The target was an arginine repressor from Bacillota, possibly a single domain of the full protein, and the starting design was a 64-residue minibinder. Every structure and binding effect described here came from computation, and none was measured.

Target sequence: MKAKRHAKILELIQQRPIDTQEELLRSLKEYGYDVTQATVSRDIKELRLIKSLDGSGRYRYTSAKQDMDGISSKFHSLFADAVISIDYAQNILVVKCFAGMANAACAALDSMHWEGVVGTLSGDDTFLIVCRTESHAISLVTELKKLSKK

Starting design: SRRAREYRISIYPDATEEEAKSVYEIALRILELLEGDFDPERAERRVERSGDRTIIYYRRRRPQ

Backbone model:
Amino acid sequence: MKAKRHAKILELIQQRPIDTQEELLRSLKEYGYDVTQATVSRDIKELRLIKSLDGSGRYRYTSAKQDMDGISSKFHSLFADAVISIDYAQNILVVKCFAGMANAACAALDSMHWEGVVGTLSGDDTFLIVCRTESHAISLVTELKKLSKK
Amino acid sequence: SRRAREYRISIYPDATEEEAKSVYEIALRILELLEGDFDPERAERRVERSGDRTIIYYRRRRPQ
Repeated sequence: MKAKRHAKILELIQQRPIDTQEELLRSLKEYGYDVTQATVSRDIKELRLIKSLDGSGRYRYTSAKQDMDGISSKFHSLFADAVISIDYAQNILVVKCFAGMANAACAALDSMHWEGVVGTLSGDDTFLIVCRTESHAISLVTELKKLSKK
Repeated sequence: SRRAREYRISIYPDATEEEAKSVYEIALRILELLEGDFDPERAERRVERSGDRTIIYYRRRRPQ
């Protein structure tokens, strides 16, 4: 029953923008799941659901995997087109882009959730990503290079 | 050949106050080096909230 409930949660948040636990609870009850708000809160943590801004400008719950598949697809396309190189020094990434593309690429990156990022600076052809630690920077370089290949 | 005169600083929601200050100070220092005569008190500055993020835009001030 838990696995079936989790699958329904993932389906519901994909179909429409749900941005509160109360709305998710109400939707689950409409589909016949007799659950409490405490159960929904636990499900959110276990599924690692996050609130993120979608392409229409509305906040909604997404899964990290689901967010990766949907928003990441648009990000991957933009990033592959925009990025020339990715390097780091200490806890700062340096991302070089084709002229005029850095602000857009950086804004797209900001729409995703990255562990250990505290802020960014972007301009015309370069943006910087400031991480908490060098470890976070190294991990992020690895992830961003996966997204920029091809 | 002055393509971009707008810089964007993004502060992530889980940054501590000290981390946010560090990001901002790093950004301003870099802008000073890039623009040569950059003065944050004289630059066009716009702040907006995008969800939980704080976004700060700096543009080179137009001559008057």

The binder laid its first strand along a target strand, with R8, S10 and the following loop residue Y12 pairing backbone to backbone with target S122, T120 and V118. All three side chains also reached target D110. Binder D14 and E19 formed salt bridges with target R132, while V23, A27 and I30 in the first helix covered a largely nonpolar surface of target V118, L121 and V130. Substitutions below are all in the binder, and each round was compared with the parent sequence, the top-ranked design at that point.

## Round 1

Y12->L/E19->P ranked lower than the parent sequence. Leucine kept the backbone pairing with target V118 but lost the tyrosine's hydrogen bond to target D110 and much of its packing. Proline, in the first helix, gave up the salt bridge to target R132. A few contacts appeared elsewhere, but they apparently did not make up for these losses.

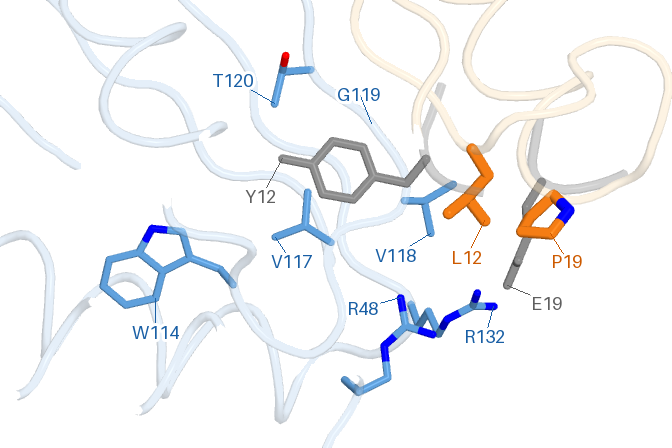
Y12->L/E19->P near target V117, V118 and R132, with old side chains in gray, new ones in orange and target residues in blue. Only one of the repeated predictions is pictured each time, with dashes for its possible hydrogen bonds; some don't hold up in repeat predictions, and the text doesn't count them.

## Round 2

The first-strand pair R8->H/S10->N scored below the parent sequence. Histidine leaned against target N103, abandoning the arginine's contact with target A107 and its salt bridge to target D110. Asparagine still hydrogen-bonded to that aspartate and the strand pairing survived, so the missing charge pair was the likelier cause.

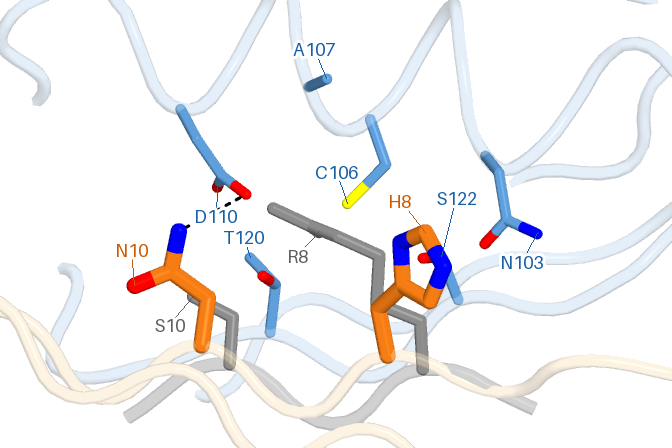
R8->H/S10->N with target N103, A107 and D110.

## Round 3

With S10->P/A27->M/G51->K, the design ranked far lower, and no reliable binding arrangement emerged. Proline lacks the backbone NH used in strand pairing, so it could have broken the link to target T120. Methionine also added bulk against target L121, whereas loop position 51 had made no consistent contact.

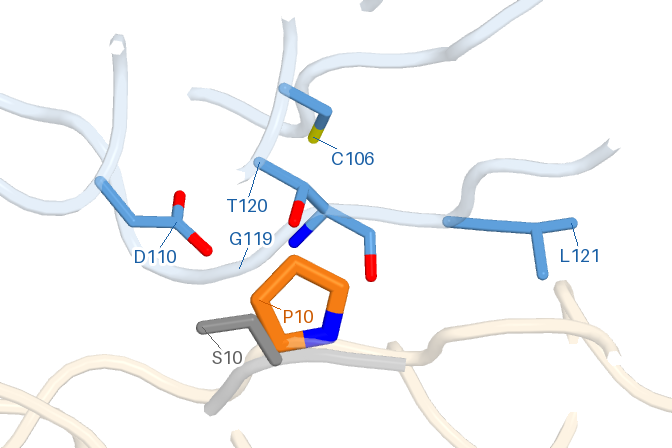
S10->P, laid onto the earlier pose, beside target D110, T120 and L121.

## Round 4

R8->V/Y12->L/I55->T was expected to be a much weaker binder. The variant could not be placed on the target with confidence. Valine and leucine can offer target D110 neither a charge nor a side-chain hydrogen bond, a plausible explanation. I55, in the third strand, had only grazed that residue.

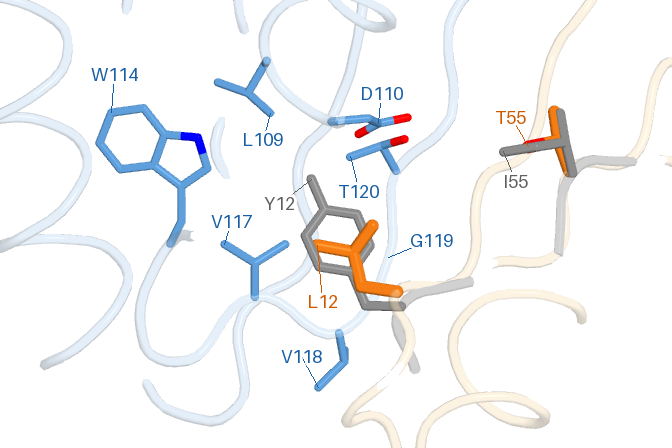
Y12->L and I55->T, laid onto the earlier pose, near target D110, V117 and V118.

## Round 5

E19->Y/L31->F, both in the first helix, scored far below the parent sequence and left the binding mode uncertain. Tyrosine removed the negative charge facing target R132. L31 had no stable target contact, so the old interface did not reveal what phenylalanine contributed.

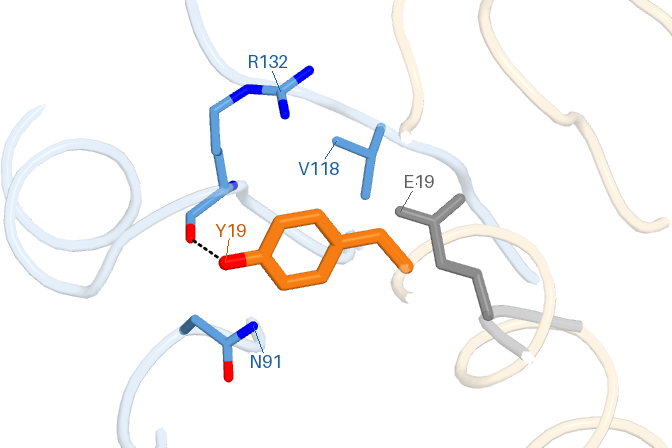
E19->Y with target N91, V118 and R132.

## Round 6

The combination R8->Y/Y12->I ranked much lower, without a dependable model of the complex. As in round 4, both the arginine and the tyrosine that engaged target D110 were replaced. A tyrosine at position 8 evidently could not stand in for the pair.

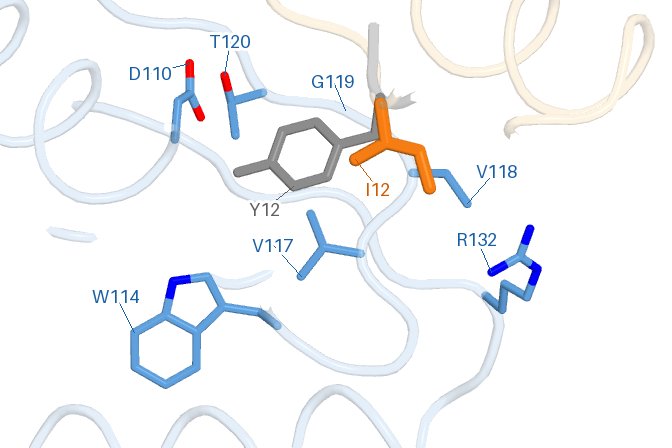
Y12->I, laid onto the earlier pose, among target D110, V117 and V118.

## Round 7

E6->T/A15->S/A27->I fell far below the parent sequence in score, and its placement was unresolved. E6 had bonded to target N103 through its backbone, while the alanines rested against target V118 and L121. Branched isoleucine may have crowded position 27, but the contacts did not single out a cause.

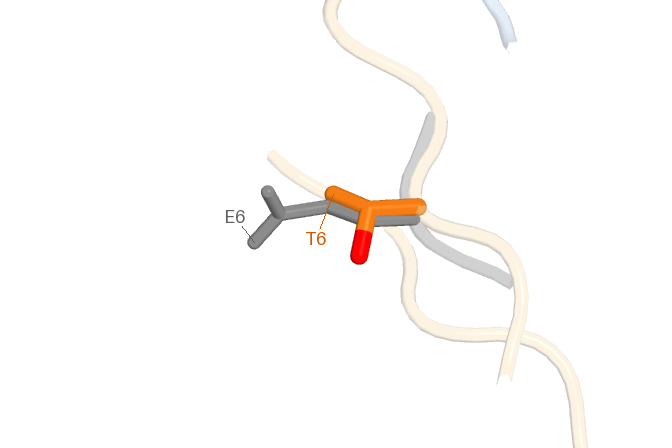
E6->T, with no target residue near enough to be drawn.

## Round 8

For I11->Q/E19->S, the expectation was a far weaker binder. No trustworthy complex was obtained. Serine could not reproduce the salt bridge to target R132, and glutamine put a polar group at a first-strand position that had only brushed target V118 and G119, possibly disturbing the binder's own fold.

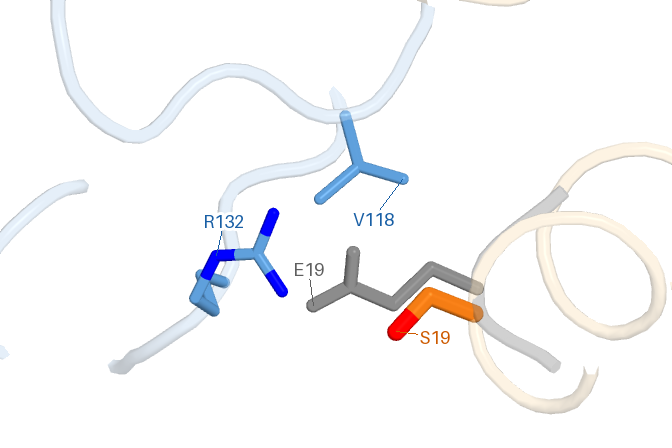
E19->S beside target V118 and R132.

## Round 9

A15->W/I55->H ranked far lower and yielded no convincing docked structure. The small loop alanine had nestled against target V118, where tryptophan may not have fitted. Histidine replaced a residue with only marginal contact to target D110, and its share of the effect was unknown.

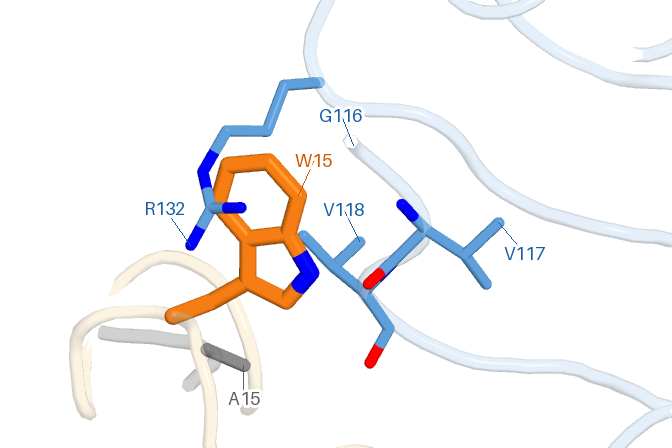
A15->W, laid onto the earlier pose, near target V117, V118 and R132.

## Round 10

A27->S/R53->Y ranked far higher and became the new parent sequence. In the third strand, tyrosine kept the arginine's hydrogen bond to the backbone of target D110, dropped the one to target M112, and gained both packing and a hydrogen bond with target H113. An aromatic ring bearing a hydroxyl suits a histidine neighbor in both respects.

Serine stayed against target L121, and binder R8 and S10 added hydrogen bonds to target S122 and T120. The new H113 contact offered a plausible reason for the gain, though neither substitution was tried alone.

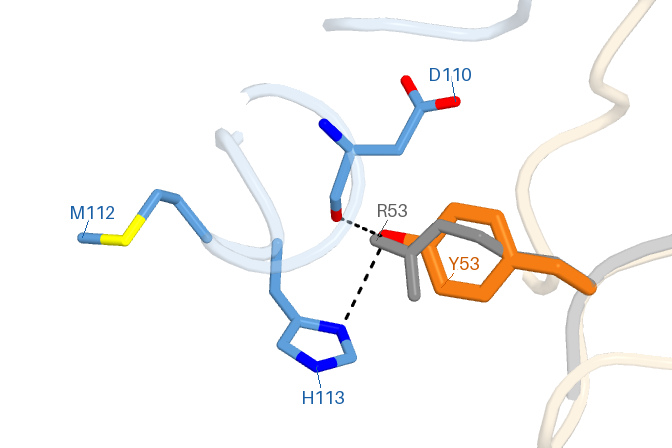
R53->Y with target D110, M112 and H113.

## Round 11

E6->R/Y12->A scored below the new parent sequence. Arginine lost the backbone hydrogen bond to target N103 and hardly engaged the surface. Alanine preserved pairing with target V118 but could not reach target D110 or V117, and binder Y53 lost its hydrogen bond to target H113. Backbone pairing at position 12 seemed insufficient without the tyrosine side chain.

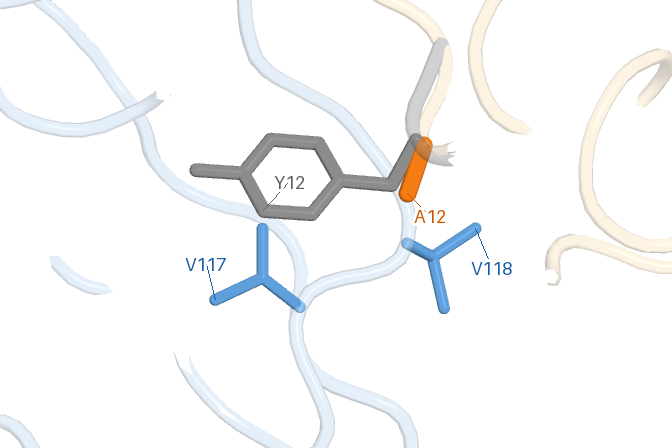
Y12->A beside target V117 and V118, with the old binder laid onto the new pose.

## Round 12

The variant R8->N/Y12->Q was expected to be a much weaker binder. Asparagine hydrogen-bonded to target N103 in place of the salt bridge with target D110, and glutamine bonded to the backbone of that aspartate. The binder shifted, and its S10 lost hydrogen bonds to target T120. Neutral amides appeared to be poor replacements for the original pair.

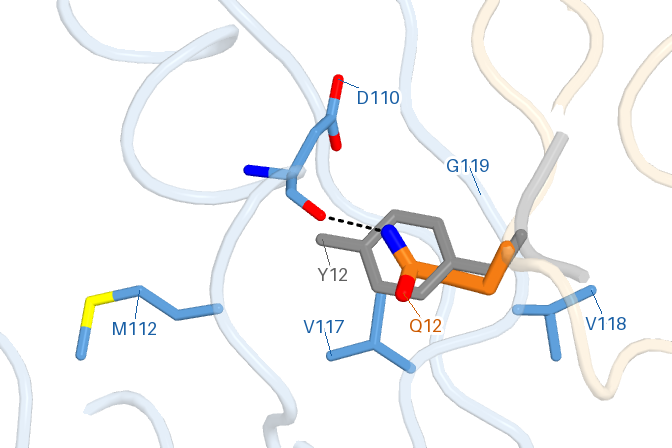
Y12->Q near target D110, V117 and V118, with the old binder laid onto the new pose.

## Round 13

R8->K/A15->V/V23->S ranked well below the parent sequence. Despite its positive charge, lysine made neither the salt bridge to target D110 nor the contact with target A107, suggesting that arginine's reach and shape mattered. Valine touched target V118 as alanine had, but serine put a hydroxyl against nonpolar target V118 and V130 and lost target G119. Binder D14 also lost its salt bridge to target R132, so the blame could not be assigned to one change.

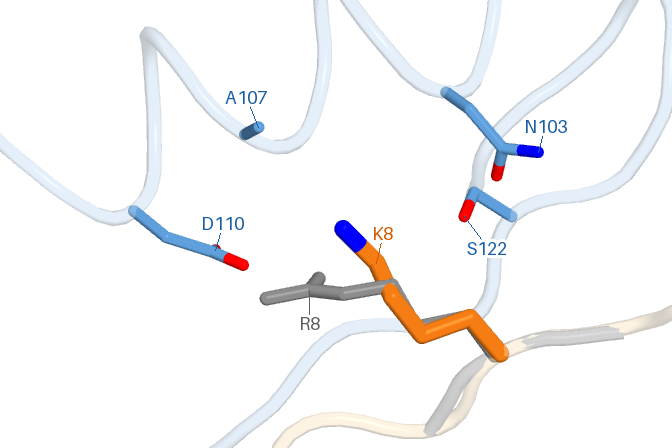
R8->K with target A107, D110 and S122, the old binder laid onto the new pose.

## Round 14

A4->I/I26->F scored above the parent sequence and took its place. Position 4, in the first strand, traded target G123 and D124 for packing against target E30 and Y31. In the first helix, I26 had made no lasting contact, whereas phenylalanine reached target I92, L128 and V130. Both larger side chains probably buried more nonpolar surface, though their separate contributions were unknown.

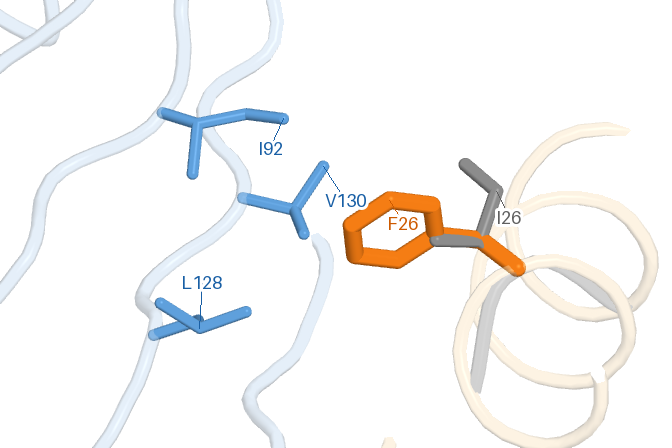
I26->F with target I92, L128 and V130, the old binder laid onto the new pose.

## Round 15

E6->D/I30->V/L33->R ranked higher and was carried forward. The shorter aspartate gained hydrogen bonds to target Q15 and Y31 and lay against that tyrosine. It kept the backbone bond to target N103 and, like the glutamate, sat close to the similarly charged target E11.

Valine maintained contact with target L121, and position 33 remained without a consistent partner. Elsewhere, binder E48 formed a salt bridge with target R60 and binder R59 bonded to target Q15. This wider polar network may have accounted for the improvement.

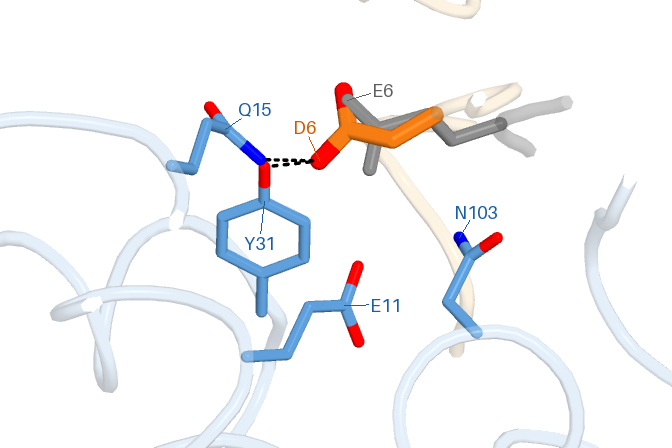
E6->D among target E11, Q15, Y31 and N103.

## Round 16

R8->I/E19->R scored far below the parent sequence, with no credible bound arrangement. Isoleucine removed the charge that paired with target D110, and arginine placed a positive charge opposite target R132. Losing both salt bridges, with possible repulsion besides, was the likely reason.

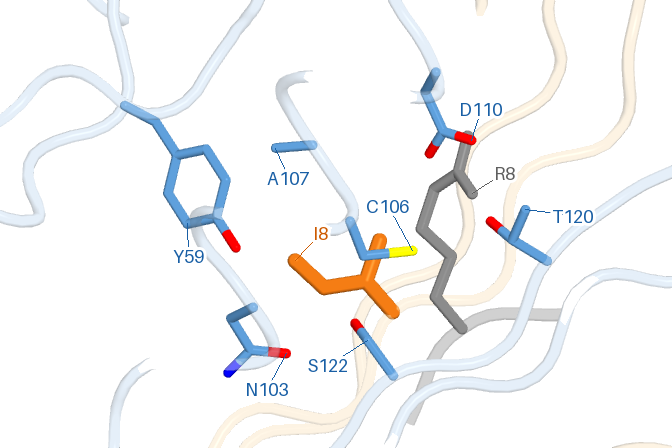
R8->I with target N103, A107, D110 and S122.

## The resulting design and what the target favors

The round 15 design was the best overall. It carried A4->I/E6->D/I26->F/A27->S/I30->V/L33->R/R53->Y, ranked far higher than the start and had a confidently predicted interface.

Final sequence: SRRIRDYRISIYPDATEEEAKSVYEFSLRVLERLEGDFDPERAERRVERSGDYTIIYYRRRRPQ

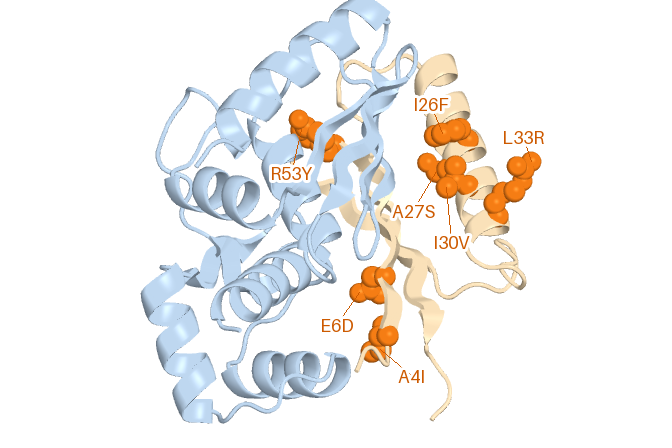
The whole final complex, with the target in pale blue, the binder in pale orange and side chains that differ from the start as orange spheres.

The predictions favored a binder strand paired with target V118, T120 and S122, presenting arginine at 8, a small hydrogen-bonding residue at 10 and tyrosine at 12 to target D110. They also favored acidic residues at 14 and 19 facing target R132. Every variant replacing binder R8, Y12 or E19 ranked lower, although each carried other substitutions too.

Along the binder helix, the preferred designs had nonpolar V23, F26 and V30 over target I92, V118, L121, L128 and V130, with a small residue at 27. Around the edges, they had tyrosine at 53 for target H113, isoleucine at 4 for target E30 and Y31, and aspartate at 6 for target Q15 and Y31.

With the same caution about combined substitutions, the predictions argued against proline in the paired strand, bulk at 15 or 27, a polar residue at 23, positive charge at 19, and giving up the arginine and tyrosine that held target D110.